# Designing a nanobody against a Bilophila gp436 family protein

The target is a gp436 family protein from Bilophila: MAGVTVYATPDQLVALFGEDEMLTLAAGADGELDEARITAAIEWASSEADSYLSARYPTPISPVPPILTNVVGDIARYRLTGHNTLENEVILRRYEKAIEWLLRIAKGLADLPGQDAGGESGDGTDGVGITPGARDWT

The starting nanobody, numbered sequentially rather than by an antibody scheme: EVQLVESGGGLVQAGGSLRLSCAASGSISTPIISRWYRQAPGKQRELVASIEKDGFTQYVDSVKGRFTISRDNAENTLYLQMNSLKPEDTAVYYCWDLRDGDDIDTYWGQGTQVTVSS

This is the structural model for those sequences.
């Protein structure tokens, strides 16, 4: 409903993983992306992330650092495999790493970047974590 | 230190059943993620089934409907119920855990042999 905070969007998952992969994971009966299923996976992933992050940070996290969006994306992609076969070792491995990272945050072994941790504010993540305001050109 | 010990493997005829167990010792925590893997001779180790702390389960296509992963948290034991076994299920089966103890660590069992004869 209004006010539900999530750390990723369906468009961001498509940007992270590509439309072909997202269609493989989450096509509906009409062959188009099943946005309701993708949204549900993102909500589950964001809630799972909050279950770890709330040990150390006020949740929901704001502003959302790009690494958190990527981590939630990896978890959501994993959840989109549903009850079917896990045949993609990349999805499995990325999910494991996402959970390990969240656990390290919760235990104080790592800090969430861009909050109180003073972590790196590096470049190289441009355009993924920030949506440009307008594209009225051309 | 957590140790995982598999049991329940053996020789069984095609169509038969086995139940594998993976008992954890040295820990009071519930695993965050638990899995069964298998490795047939000359093949890479492959995922068979996965179960998460919240009960979410996943299976590879080749075992779906025949195998069931479950966990008994009171006994700190992971299970794999294997029904309708086929010769292609012959492998060494390994359990694996991701656990949140003093440190975040993963653990492997040493494996149990399952052999399915025709």
């Amino acid at each position: 409903m209004a006010g539900v905070t999530v750390y990723a969007t369906p468009d961001q998952l498509v940007a992270l993983f590509g439309e072909d992969e997202m269609l493989t994971l989450a096509a509906g009966a009409d062959g188009e992306l099943d946005e309701a299923r993708i949204t549900a996976a993102i909500e589950w992933a964001s809630s799972e992330a909050d279950s770890y992050l709330s040990a150390r940070y006020p949740t929901p996290i704001s502003p959302v650092p790009p690494i958190l969006t990527n981590v939630v994306g990896d978890i959501a992609r994993y959840r989109l495999t549903g009850h079917n076969t896990l045949e993609n070792e990349v999805i499995l491995r990325r999910y494991e790493k996402a959970i390990e990272w969240l656990l390290r945050i919760a235990k104080g072994l790592a800090d969430l970047p861009g909050q109180d941790a003073g972590g790196e504010s590096g470049d190289g993540t441009d355009g993924v974590g920030i949506t440009p305001g307008a594209r009225d050109w051309t | 230190e957590v140790q995982l010990v598999e049991s329940g493997g053996g020789l069984v005829q095609a169509g038969g059943s086995l139940r594998l167990s993976c008992a954890a010792s040295g820990s009071i925590s519930t695993p965050i993620i638990s899995r069964w893997y298998r490795q047939a001779p000359g093949k890479q180790r492959e995922l068979v089934a996965s179960i998460e702390k919240d009960g979410f389960t996943q299976y590879v296509d080749s075992v779906k409907g025949r195998f069931t992963i479950s966990r008994d948290n009171a006994e700190n034991t992971l299970y794999l119920q294997m029904n309708s076994l086929k010769p292609e299920d012959t492998a060494v089966y390994y359990c694996w855990d991701l656990r949140d103890g003093d440190d975040i660590d993963t653990y492997w069992g040493q494996g149990t042999q399952v052999t399915v004869s025709s």

All structures and binding effects here come from computer prediction, and none has been measured.

## CDR2 and CDR3 at the ends of the interface

Trial 1. The binder's Y59, in CDR2, forms a backbone-to-backbone hydrogen bond with T85 in a target loop. After Y59F, how well is the nanobody expected to bind?

Prediction: Probably better than before, so this becomes the current lead. F59 only grazes target H83, and the bond to T85 is gone. The mutation removes just a hydroxyl group, and the contacts do not explain the gain.

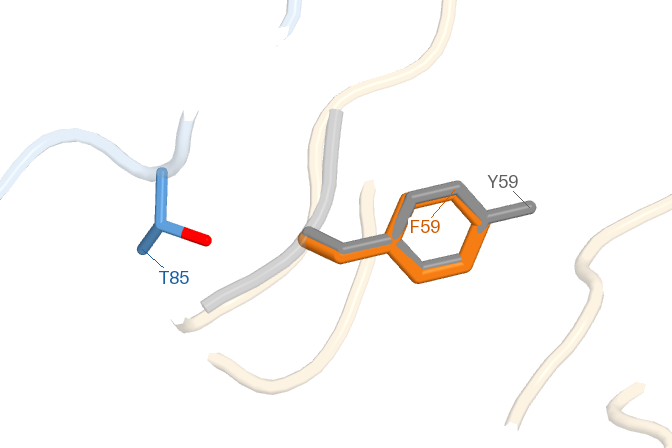
Y59F beside target T85, with the old side chain in gray, the new one in orange and the target in blue. Here and below, any dashes link polar atoms that lie close in one sampled model; the text counts only contacts that most of the models share.

Trial 2. In CDR3, the binder's D100 rests against target L103 and forms a salt bridge with K107, while binder T106 brushes target E100. How does binding shift, if at all, with D100E+T106M?

Prediction: It shifts downward. The new glutamate touches target K107 without the salt bridge, and M106 lies against target E96 and E100. Binder I32 and L98 gain contacts, but binder I104 loses its hold on target L103, R104 and K107. The added packing may not make up for these losses.

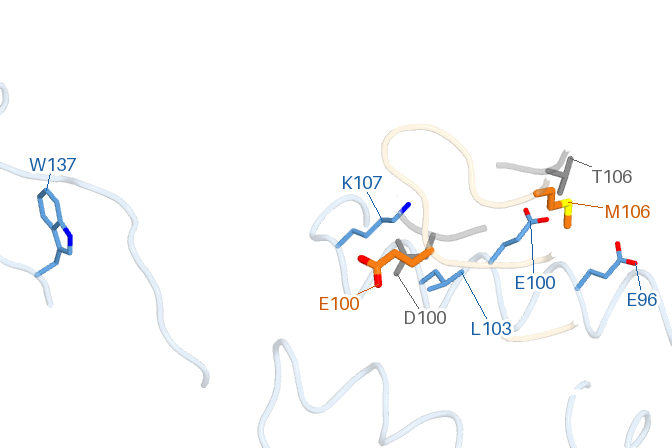
D100E+T106M with target E96, E100, L103 and K107.

Trial 3. The backbone of binder G101 hydrogen-bonds to target K107, and binder T106 lightly touches target E100. Does G101A+T106I weaken or strengthen binding?

Prediction: It weakens it greatly, and no reliable bound structure emerges. Glycine allows backbone shapes that alanine resists, which may matter for reaching K107, but T106I could also be responsible.

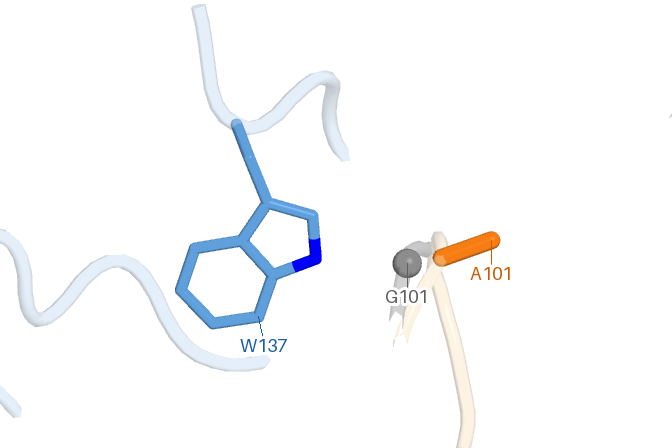
G101A with target W137.

## The surface around target Y78 and Y95

Trial 4. The binder's I28, in CDR1, has no lasting contact with the target, while its F56 lies against target Y78 and R79. After I28H+F56H, how well is it expected to bind?

Prediction: Probably less well than the current lead. H28 also finds no steady partner, and H56 keeps R79 but loses Y78. Binder Q58 and V60 pick up contacts with target L86 and E87, respectively. A smaller, more polar ring may cover this patch less well, though I28H may contribute too.

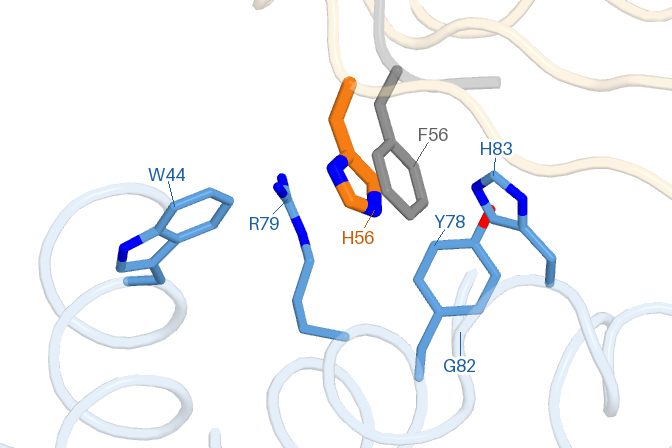
F56H with target W44, Y78, R79, G82 and H83.

Trial 5. Binder R35 forms a salt bridge with target E96. Binder E52 touches and hydrogen-bonds to target Y78 and Y95, close to the like charge of target E48. Can you tell how binding shifts, if at all, with R35Y+E52L?

Prediction: It falls sharply, and the nanobody cannot be placed with confidence. Leucine would remove the repulsion from E48, but its side chain cannot hydrogen-bond, and tyrosine cannot replace a salt bridge. Either loss could account for the drop.

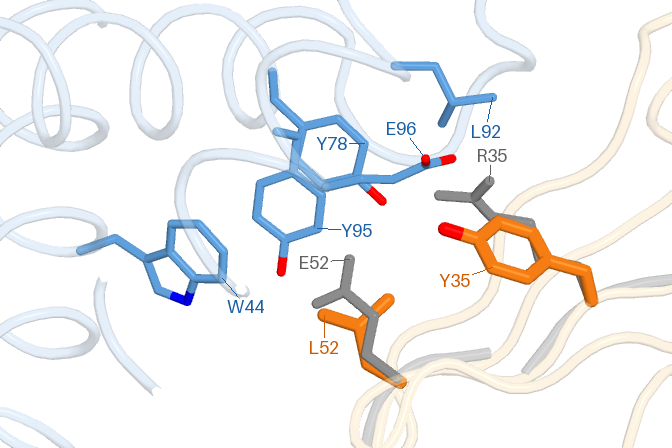
R35Y+E52L with target Y78, L92, Y95 and E96.

Trial 6. Binder Q58 leans on target Y78 and hydrogen-bonds to it, while binder I28 has no regular partner. Does I28T+Q58D weaken or strengthen binding?

Prediction: It weakens it by a wide margin, leaving no dependable model of the complex. Aspartate is shorter than glutamine and adds a charge to an already acidic CDR2. That is a plausible cost, although I28T may share the blame.

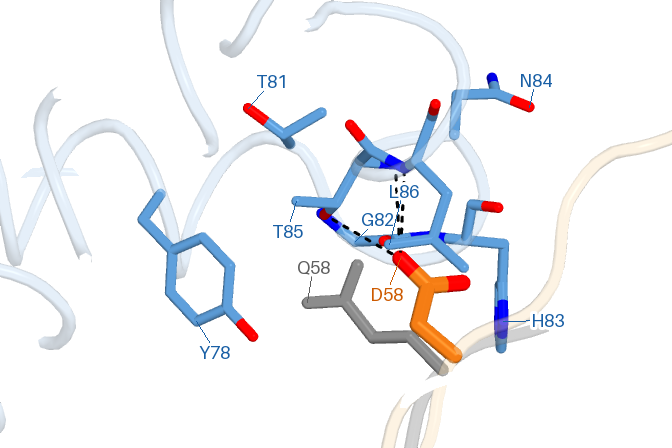
Q58D with target Y78 and the stretch from T81 to L86.

Trial 7. The binder's I33 sits against target Y95, and its F59 grazes target H83. After I33L+F59H, how well is it expected to bind?

Prediction: Probably far less well, with its position on the target left uncertain. Leucine branches differently from isoleucine and might fit Y95 poorly, but its effect cannot be separated from that of the histidine.

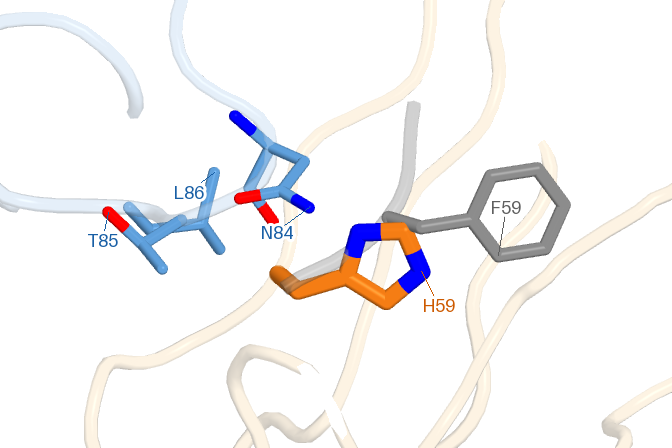
F59H with target N84, T85 and L86.

Trial 8. Binder Q58 contacts target Y78 through both packing and a hydrogen bond, and binder F59 just reaches target H83. How does binding shift, if at all, with Q58N+F59Y?

Prediction: It moves downward. N58 only skims target Y78, T81, G82 and H83, and the restored Y59 makes light contact with H83 and N84. The shorter amide seems unable to keep the bond to Y78, and undoing the favorable Y59F probably costs something as well.

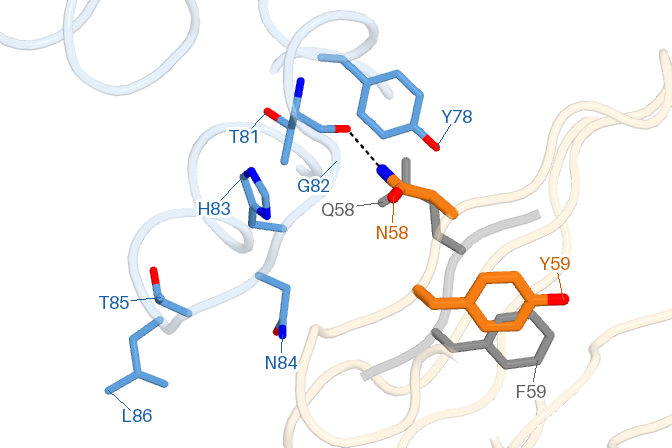
Q58N+F59Y with target Y78 and residues T81 to L86.

Trial 9. The ring of binder F56 rests on target Y78 and R79, while binder F59 brushes target H83. Does F56L+F59Y weaken or strengthen binding?

Prediction: It weakens it severely, and no convincing bound arrangement is found. Other designs carrying Y59 do settle on the target, so suspicion falls mainly on F56L. Together with trial 4, this suggests that the patch prefers a flat, nonpolar ring, though neither trial changes position 56 alone.

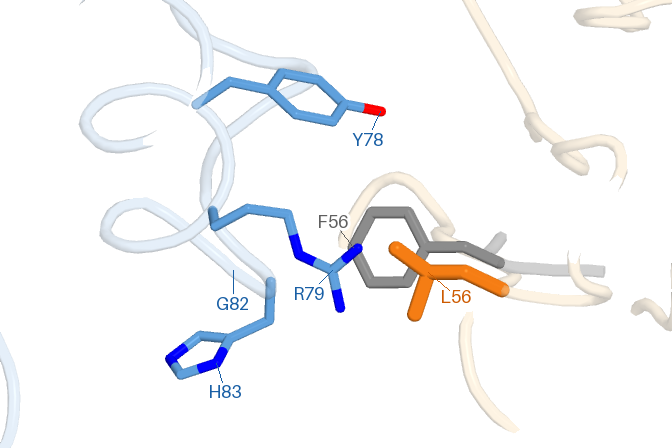
F56L with target Y78, R79, G82 and H83.

## The target helix carrying L103 and K107

Trial 10. Binder T57 has no consistent target contact, while binder D100 touches target L103 and pairs with the charge of K107. After T57I+D100V, how well is the nanobody expected to bind?

Prediction: Probably less well than before. I57 hardly reaches target H83, and V100 lies against L103 and K107 with no salt bridge. Binder D54 also comes near the like charge of target E48. As in trial 2, merely touching K107 appears a poor substitute for pairing with its charge.

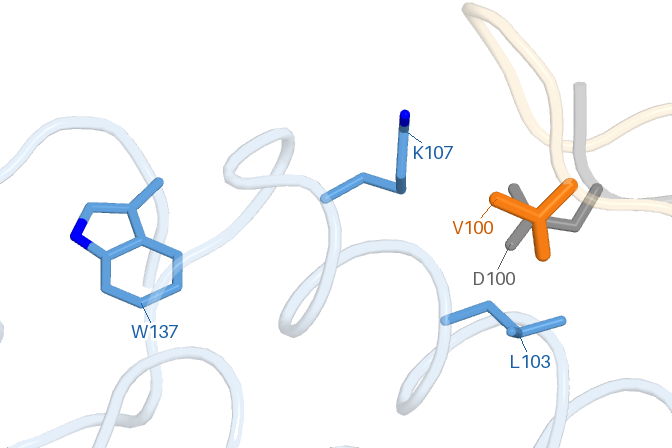
D100V with target L103, K107 and W137.

Trial 11. Binder E52 hydrogen-bonds to target Y78 and Y95 near E48, and binder D100 engages target L103 and K107. Which way does binding shift, if at all, with E52W+D100Y?

Prediction: Steeply downward, with no trustworthy structure to inspect. Tryptophan may be too bulky for the space beside the two tyrosines, and Y100 cannot form the salt bridge to K107. Either or both could be the cause.

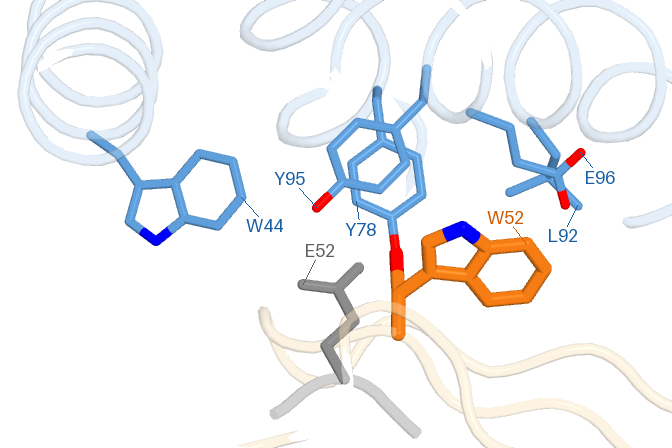
E52W with target W44, Y78, L92, Y95 and E96.

## The CDRs and the target's helices and loop

Trial 12. Binder I28, in CDR1, makes no steady contact with the target. Does I28T alone weaken or strengthen binding?

Prediction: It weakens it. T28 has no steady contact either, so the interface offers no explanation, and an effect on the shape of CDR1 is only a possibility. The drop is smaller than in trial 6, which suggests that Q58D does harm of its own there.

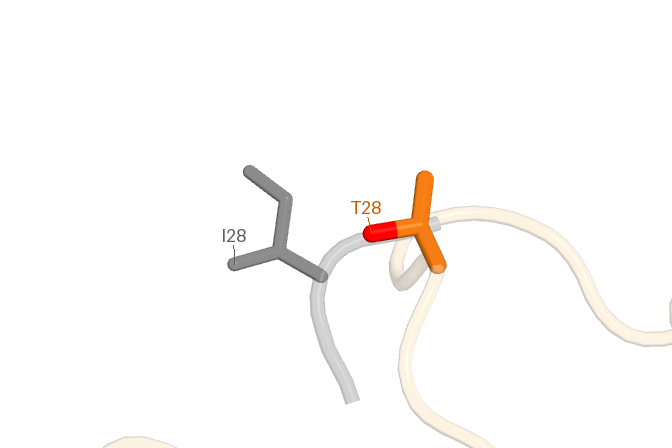
I28T, with no target residue near enough to be drawn.

Trial 13. The current lead still carries only Y59F. Its E52 bonds to target Y78 and Y95 while lying close to target E48, and its I104 rests on target L103, R104 and K107. After E52D+I104D, how well is it expected to bind?

Prediction: Probably better than before, and both mutations join the current lead. D52 keeps the hydrogen bond to Y78, gives up Y95 and is no longer close to E48. D104 only grazes K107.

The surrounding contacts change too. Binder I32 now meets target I99, binder I33 meets target E96, and binder R35 bonds to the backbone of target L92, while binder Q58 lets go of Y78. The shorter acid at 52 may ease repulsion and let the nanobody settle differently, but this trial cannot divide the credit between the two mutations.

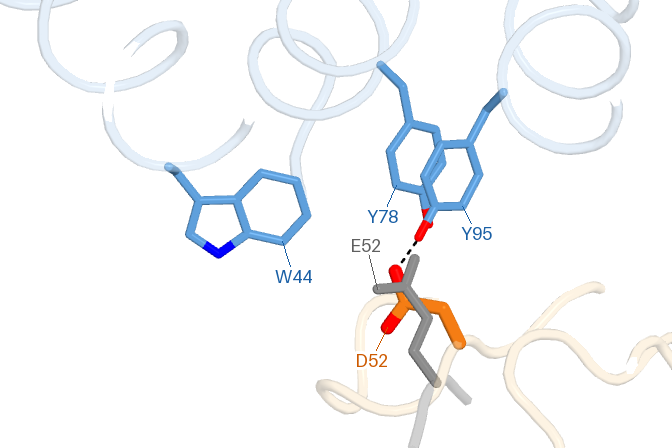
E52D with target W44, Y78 and Y95.

Trial 14. In the current lead, Q58 hydrogen-bonds to the backbone of target G82 and lies against target L86 and L92. Binder F59 shares a backbone-to-backbone hydrogen bond with L86. How does binding shift, if at all, with Q58N+F59D?

Prediction: It shifts upward, and the current lead takes on both mutations. N58 retains the glutamine's contacts and adds a hydrogen bond to the backbone of target N84. D59 keeps the bond to L86 and gains one to target T85, as binder K64 loses its own to that residue.

Short polar side chains seem to suit the exposed polar groups of this loop. Q58N is also part of the unfavorable trial 8, so its value may depend on its neighbor at 59 or on the rearrangement in trial 13.

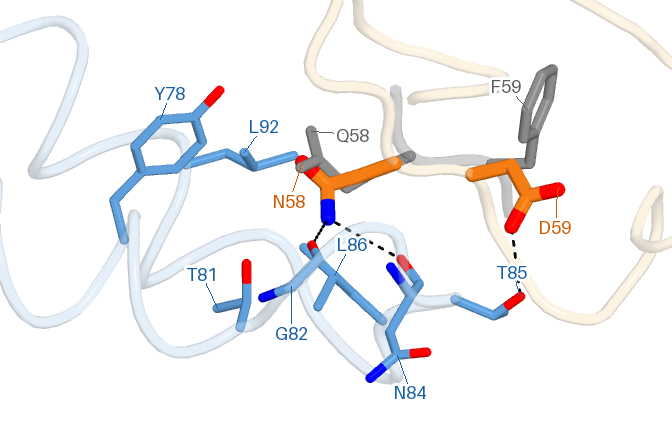
Q58N+F59D with target G82, N84, T85, L86 and L92.

Trial 15. Binder D52 hydrogen-bonds to target Y78. Does D52E weaken or strengthen binding?

Prediction: It weakens it greatly, so D52 stays. E52 bonds to and rests on target Y95 in place of Y78, and it again approaches target E48. Both it and binder D54 form salt bridges with target R79, and binder R35 gains packing against target E96. However, binder I33 loses target E96, R35 loses its bond to target L92, and the backbone of binder L47 loses its bond to target E89.

This single mutation isolates the predicted preference for aspartate in this setting. One extra methylene likely brings like charges together and disturbs nearby contacts, at a cost that the new salt bridges do not repay.

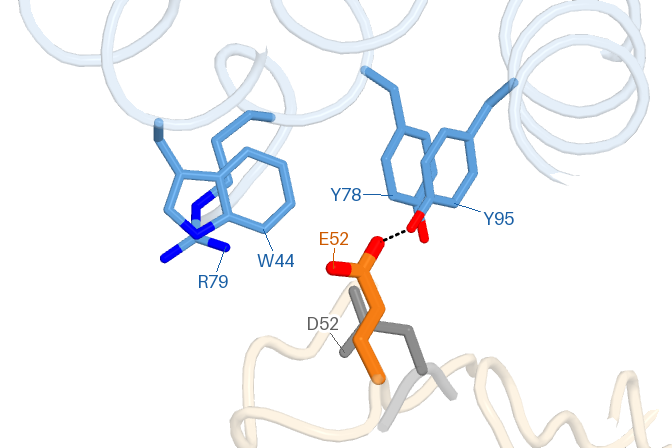
D52E with target W44, Y78, R79 and Y95.

## The whole interface

The best design comes from trial 14. It carries E52D+Q58N+Y59D+I104D relative to the start and is predicted to bind far better, with a confidently modelled interface.

Its sequence is: EVQLVESGGGLVQAGGSLRLSCAASGSISTPIISRWYRQAPGKQRELVASIDKDGFTNDVDSVKGRFTISRDNAENTLYLQMNSLKPEDTAVYYCWDLRDGDDDDTYWGQGTQVTVSS

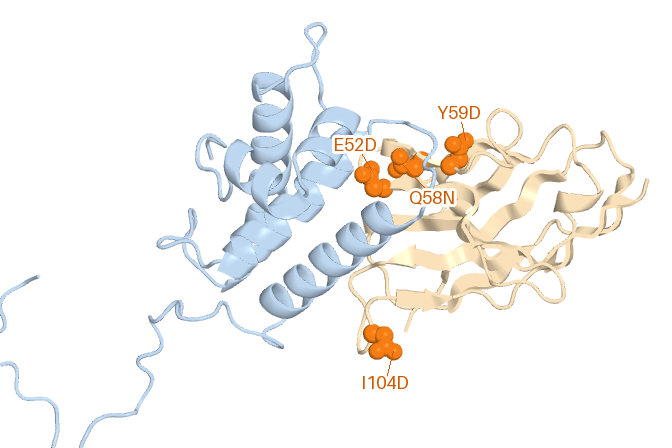
The final complex, with the target in pale blue, the binder in pale orange and the side chains that differ from the start as orange spheres.

What does this target want from a binder? In CDR2, the predictions favor short polar side chains around one aromatic ring. The clearest case is aspartate at binder position 52, which bonds to target Y78 while staying clear of E48. Binder N58 and D59, favored as a pair, hydrogen-bond along the target loop from G82 to L86. Binder F56 covers target Y78 and R79, and binder K53 offers target E48 an opposite charge.

Along the target helix from L92 to K107, the predictions favor nonpolar packing flanked by salt bridges. Binder I32, I33, W96 and L98 supply the packing, while binder R35 pairs with target E96. Binder D100 and D105 pair with target K107, which also bonds to the backbone of binder G101. These roles rest on modelled contacts and, in some cases, paired mutations.

The predictions argue against glutamate at binder position 52 in the final setting, and against threonine at 28 even though it has no steady target contact. More tentatively, since these mutations come in pairs, they disfavor large nonpolar residues at 52, aspartate at 58, and replacing I33, R35, F56, D100 or G101.